# Side-chain recognition in a minibinder designed against RidA

The target was the enamine deaminase RidA from Cuniculiplasma.

Target sequence: MEKKSVIVEELGRAGPYSHSVIVNSMVFLSGQLGVKKDADNSFEQQFRRAASNVEKILAHSNSSMKSVVRVVVYMKKQEDFELMNKMFKEVFSVATPARTTVVCSLPNDEALVELEVTAVTE

Starting binder sequence: SLVARFFEAYYEFRRAIKKHRDDPEKKEELIQQGRAKLEGMIAMGTEEQKEMLEDLLESFLAFVRQ

The two are predicted to dock like this:
Amino acid sequence: MEKKSVIVEELGRAGPYSHSVIVNSMVFLSGQLGVKKDADNSFEQQFRRAASNVEKILAHSNSSMKSVVRVVVYMKKQEDFELMNKMFKEVFSVATPARTTVVCSLPNDEALVELEVTAVTE
Amino acid sequence: SLVARFFEAYYEFRRAIKKHRDDPEKKEELIQQGRAKLEGMIAMGTEEQKEMLEDLLESFLAFVRQ
Repeated sequence: MEKKSVIVEELGRAGPYSHSVIVNSMVFLSGQLGVKKDADNSFEQQFRRAASNVEKILAHSNSSMKSVVRVVVYMKKQEDFELMNKMFKEVFSVATPARTTVVCSLPNDEALVELEVTAVTE
Repeated sequence: SLVARFFEAYYEFRRAIKKHRDDPEKKEELIQQGRAKLEGMIAMGTEEQKEMLEDLLESFLAFVRQ
């Protein structure tokens, strides 16, 4: 079993974790938020920023958005569900991954969405 | 969707550029073609999409110039 931890320097970290861990052909990403200081933090923009972070991590992990197999969407407000579906289609329809959706508190007061992505290497 | 098509073009060019990494003239040609294609798609996007797509274009250029 071979394991590689990936840290993407241009992305920050809020704690002592890797941006992804590669085990054989599986890529496990840390959860990604999209909150940005002094910016539009609507659900849509947070989703897009989280997705951009996911792409950067996948590029450093020998993977791509096309190779995403599962996404867990954590969202703060149930009323955002249809908007989440719209954003999910916009970003993830290139891979059509398996999905779980959970309504829960998030580790940042301003966060409306967090993406937990699993992919395979290419 | 525009974003899905953007990713398709993004990865198509990334793969093509990697395939020609030992041919500097062809590599540069593909980089400029990819840049132009992706920029054209960004221009077709909504204002809300442009921040993400521009960030992805920046990542594309950084990745292919390694």

All structures and effects described here came from computational prediction, and real binding may differ.

## S1N + E48S

Binder S1, at the N-terminus, grazed target E90 and S93, while E48 in helix 3 hydrogen-bonded through backbone to target Q45 and R48. The modelled interface improved, and this variant became the current lead. N1 made no stable contact, but S48 kept the backbone bonds and added a hydrogen bond to R48. The small hydroxyl side chain may have fitted better there, although neither edit was tested alone.

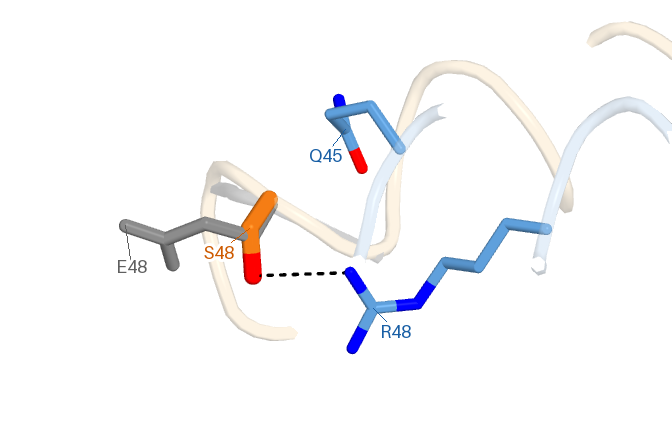
Binder E48S beside target Q45 and R48, with the old side chain gray, the new one orange and target residues blue. Dashes in these pictures mark polar contacts in a single prediction; the text follows the consensus of the predictions, so the two can differ.

## R14Y + F63Y

In helix 1, binder R14 formed a salt bridge with target E55 and a hydrogen bond to the target S63 backbone. F63, in helix 3, rested on target A59. The pair was strongly disfavored by the calculation. Y63 lay against target H60 instead, and Y14 found no lasting partner, plausibly because tyrosine lacks arginine's charge and flexible reach.

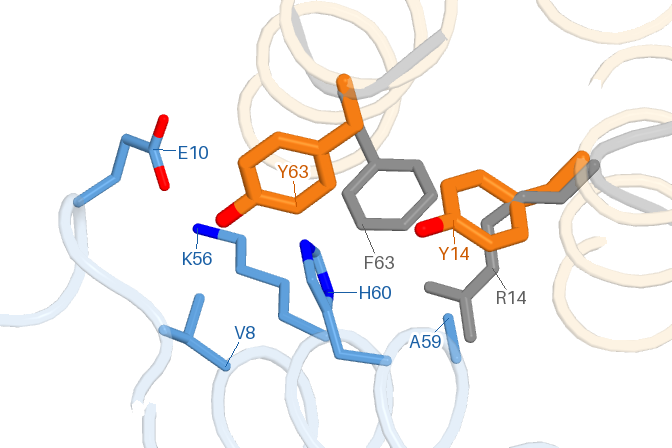
R14Y + F63Y near target E10, K56, A59 and H60, with the old binder laid onto the new pose.

## R14Y + S48E

Binder R14, the partner of target E55 and S63, was again replaced, while S48, bonded to target Q45 and R48, reverted to glutamate. This variant badly underperformed in silico. Y14 only brushed target A59, E48 kept just the backbone bond to Q45, and the binder E8 salt bridge to target K66 disappeared. Both R14Y variants fared poorly, suggesting a need for arginine, though each carried another edit.

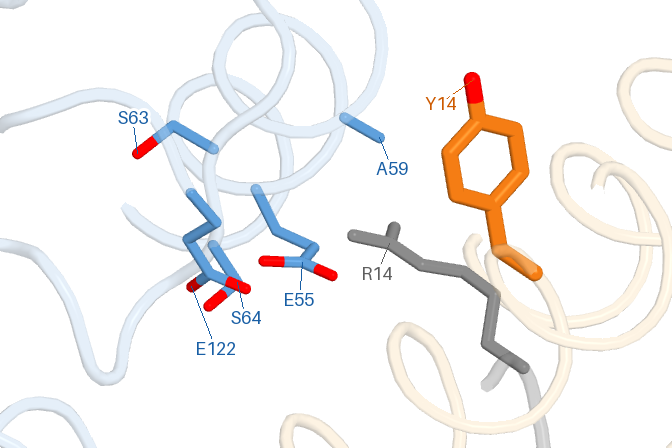
R14Y with target E55, A59, S63, S64 and E122.

## Y11F

Binder Y11, in helix 1, lay against the target's S64–K66 loop and hydrogen-bonded to E55 and the M65 backbone. Removing its hydroxyl was predicted to diminish binding sharply. No reliable pose emerged. Because the ring was retained, this single edit suggested that the hydroxyl helped position it against this partly polar surface.

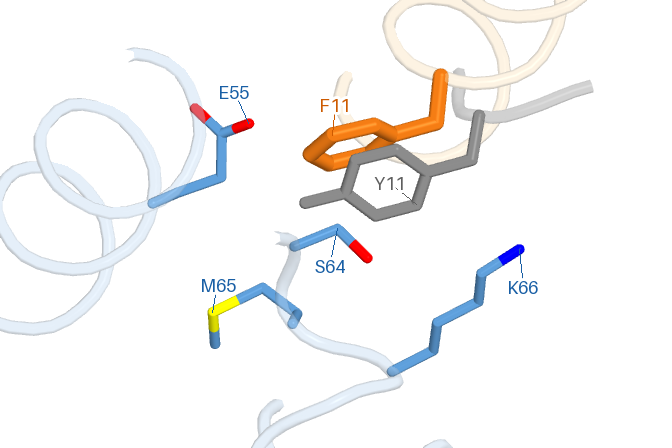
Y11F with target E55, S64, M65 and K66.

## E8I + Y11H

Binder E8, in helix 1, paired with target K66, next to the loop contacts of Y11. The modelled interface deteriorated severely. I8 settled on target V94, while H11 touched S64 and hydrogen-bonded to E122. These contacts apparently could not replace the salt bridge and the longer tyrosine's hold on M65 and K66.

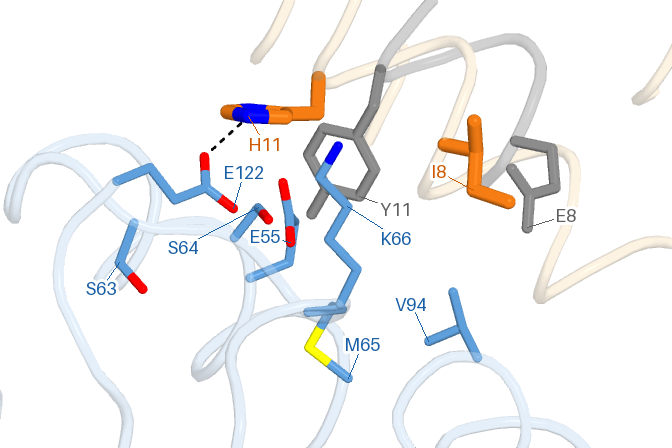
E8I + Y11H amid target E55, the S63–K66 loop, V94 and E122.

## S48A + M52R

Binder S48 hydrogen-bonded to target Q45 and R48, and M52, one helical turn away, leaned on R48. By the score, the variant was far inferior. The model could not place the binder with confidence. A positive charge beside target R48 may have been repulsive, but the loss of the serine hydroxyl could also have contributed.

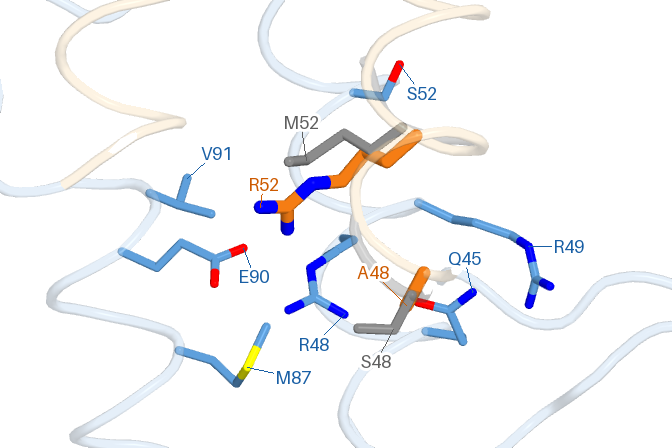
S48A + M52R laid onto the earlier design's pose, near target Q45, R48, R49, S52, E90 and V91.

## L56P + F63I

Along helix 3, binder L56 covered target S52 and E55, and F63 met target A59. The calculation heavily disfavored the combination and gave no dependable pose. Proline lacks the amide hydrogen needed within a helix, so it probably distorted this binding segment. The share due to F63I remained unknown.

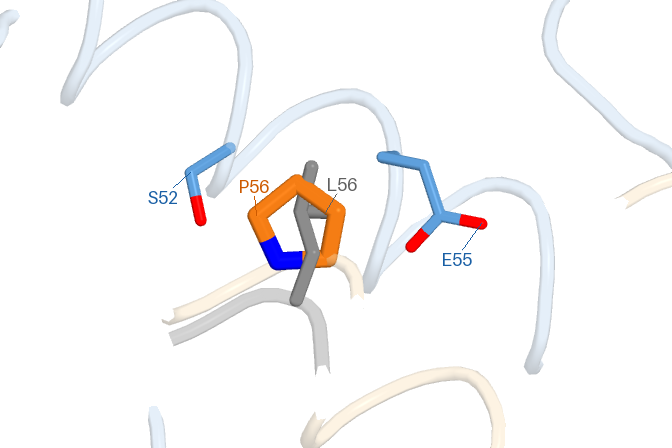
L56P beside target S52 and E55.

## M52F

Binder M52 had target R48 as its only contact. Phenylalanine here was predicted to boost binding, and the variant became the current lead. F52 reached target R48, A51, S52 and V91, so the broad, rigid ring probably filled space between the target helices that methionine had left open.

Polar contacts also shifted. Binder R14 exchanged target E55 for E122, and binder S59 gained a hydrogen bond to E55. The bonds from binder Y11 to E55 and binder D55 to target S52 were lost, showing that neither was indispensable in the model.

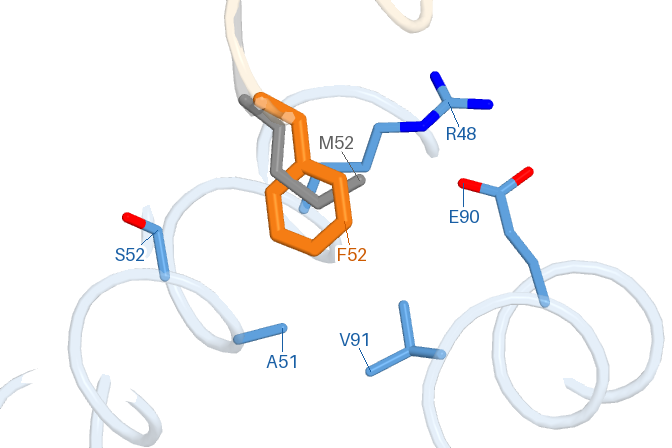
M52F among target R48, A51, S52, E90 and V91.

## A9E + K18R

Binder A9 and K18, both in helix 1, had no persistent contact with the target. The variant outperformed the current lead in silico and took its place. Neither E9 nor R18 engaged the target, so direct contacts did not explain the gain.

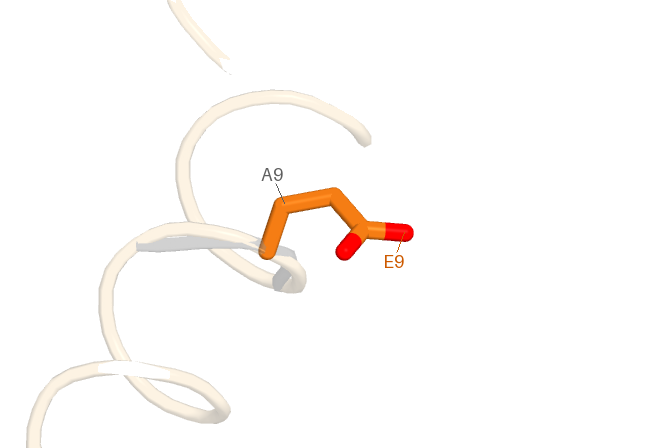
A9E, with no target residue close enough to be drawn.

## G40A + F63I

Binder G40, in helix 2, had no regular target partner, whereas F63 rested on target A59. A large deterioration of the modelled interface followed. A40 stayed clear of the target, I63 scarcely reached A59, and binder R14 left target S63 and E122 for E55. Isoleucine may have been too short, or the added methyl at position 40 may have disturbed the binder's own packing.

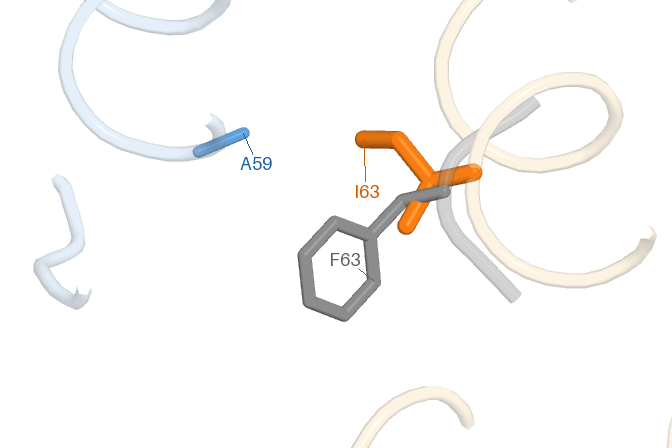
F63I beside target A59.

## E51P + F63I

Binder E51, in helix 3, formed salt bridges with target K36 and R49, and F63 contacted A59. The result was inferior by the score. P51 lost both bridges, I63 again only skimmed A59, and R14 shifted as before. Lost charge pairing and helix strain were plausible costs. The decline was milder than with G40A + F63I, hinting that G40A carried its own penalty.

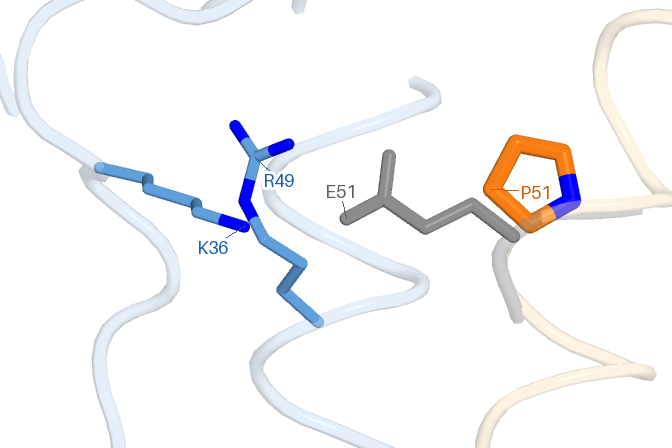
E51P with target K36 and R49.

## N1F + F7W

In the current lead, binder N1 hydrogen-bonded to target S93 and the K89 backbone, while F7 in helix 1 nestled against target M65 and V94. These edits were predicted to diminish binding greatly. F1 lay on K89 without either bond. W7 kept both hydrophobic partners and added target E55 and a bond to the V91 backbone, but binder R14 lost target E122. The polar losses may have outweighed the extra contacts.

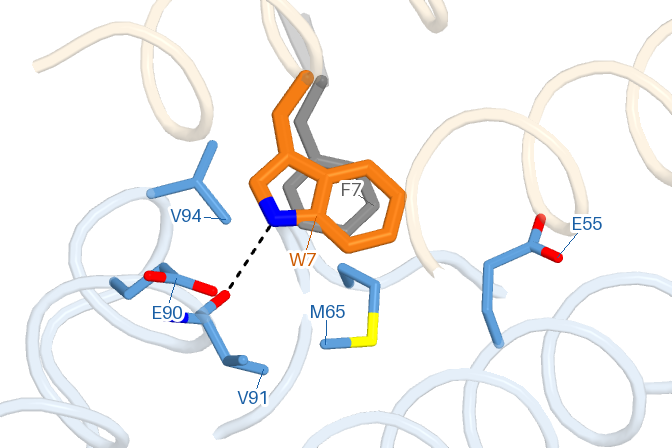
F7W with target E55, M65, E90, V91 and V94.

## A36K + G40A

Neither binder A36 nor G40, both in helix 2, made sustained target contact. The calculation disfavored this variant by a wide margin, leaving its pose uncertain. No direct contact accounted for this, but larger side chains may have upset the packing that supported the binding helices.

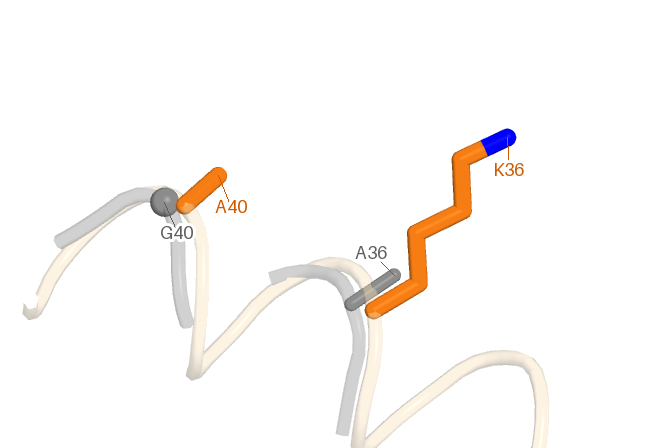
A36K + G40A, with no target residue close enough to be drawn.

## Y10S + Y11S

Binder Y10, in helix 1, lay against target E55 and hydrogen-bonded to it, while Y11 covered the S64–K66 loop and bonded to the M65 backbone. The double serine variant underperformed in silico. S10 barely reached E55, S11 only grazed target S64 and E122, and the binder E8 bridge to K66 was lost. Serine offered a hydroxyl but presumably lacked tyrosine's length and packing surface. The contacts did not explain why this decline was milder than that of Y11F.

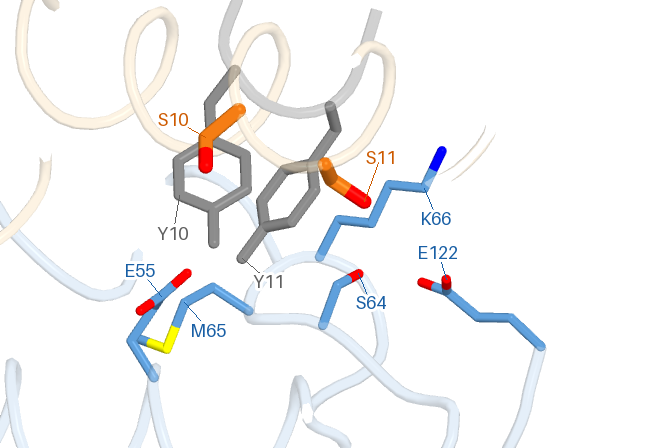
Y10S + Y11S with target E55, S64, M65, K66 and E122.

## Y10L + M44K

Binder Y10 both covered and hydrogen-bonded to target E55, whereas M44 in helix 2 had no steady partner on the target. Here the modelled interface deteriorated. L10 still touched E55 but could not donate a side-chain hydrogen bond, and K44 remained unengaged. Binder E8 and Y11 also lost their bonds to target K66 and M65, suggesting that helix 1 had shifted.

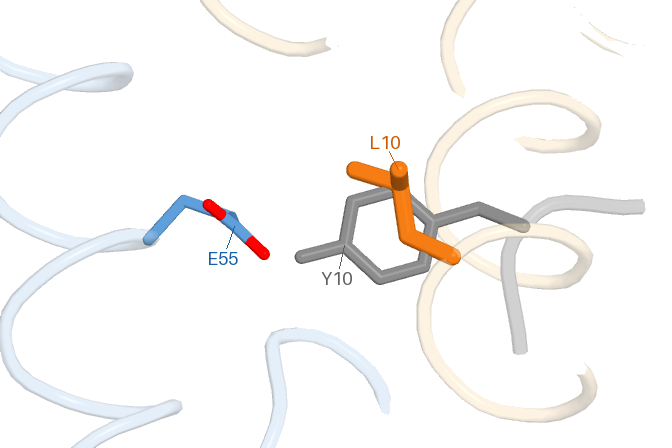
Y10L beside target E55.

## R14F + L56Y

Binder R14 linked target E122 and the S63 backbone, and L56 lay against target E55. The variant proved far inferior by the score, with no trustworthy pose. Phenylalanine could reproduce neither of arginine's polar interactions, and tyrosine may have crowded the space around E55.

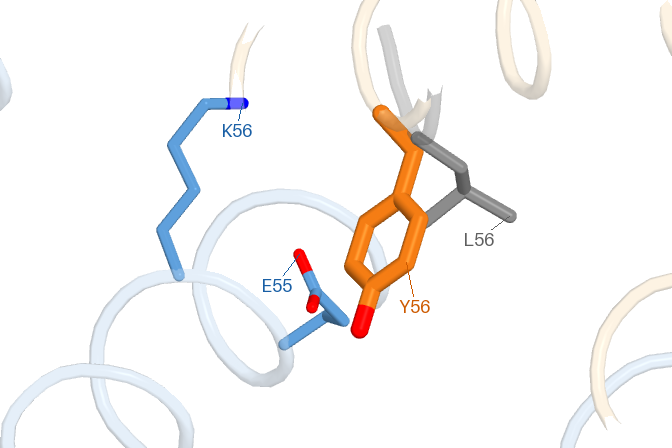
L56Y near target E55 and K56, with the variant laid onto the earlier design's pose.

## F7L + E8F

Binder F7 contacted target M65 and V94, and E8 paired with target K66. The calculation predicted a steep loss of binding. L7 retained only V94, and F8 had no stable partner. Reduced hydrophobic coverage and the missing salt bridge probably both contributed.

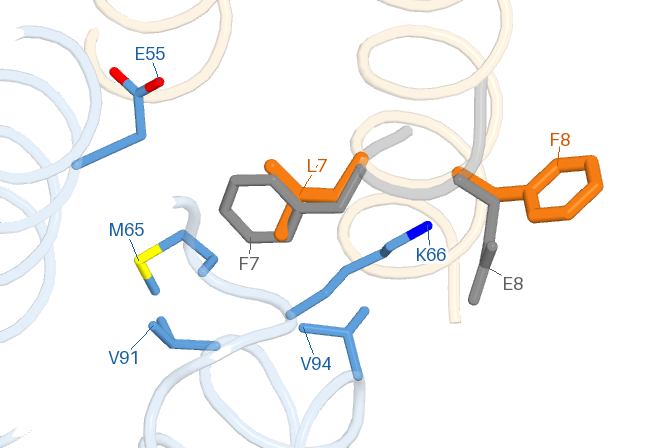
F7L + E8F with target E55, M65, K66, V91 and V94.

## The final design and the target's preferences

The best design combined S1N, A9E, K18R, E48S and M52F. It was far superior to the starting binder by the score, and its interface was predicted with confidence.

Final binder sequence: NLVARFFEEYYEFRRAIRKHRDDPEKKEELIQQGRAKLEGMIAMGTESQKEFLEDLLESFLAFVRQ

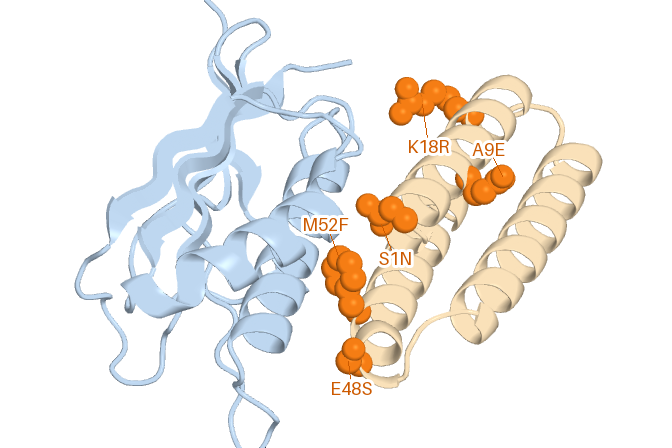
The final complex, with the target pale blue, the binder pale orange and side chains that differ from the start as orange spheres.

The predictions favored an interface carried by binder helices 1 and 3. The clearest evidence, from single edits, supported tyrosine at binder position 11 against the target's S64–K66 loop and phenylalanine at 52 against target R48, A51, S52 and V91.

Combined edits gave less certain support for the rest. In helix 1, the model preferred phenylalanine at 7 for target M65 and V94, glutamate at 8 for K66, tyrosine at 10 for E55, and arginine at 14 for E122 and the S63 backbone. In helix 3, it preferred serine at 48 near target Q45 and R48, glutamate at 51 for K36 and R49, leucine at 56 against E55, and phenylalanine at 63 on A59. A polar N-terminal residue suited target K89 and S93.

The calculations argued against aromatic replacements for binder R14, a positive charge at 52, prolines in helix 3, and larger side chains at 36 and 40 in helix 2, even though that pair lay outside the interface.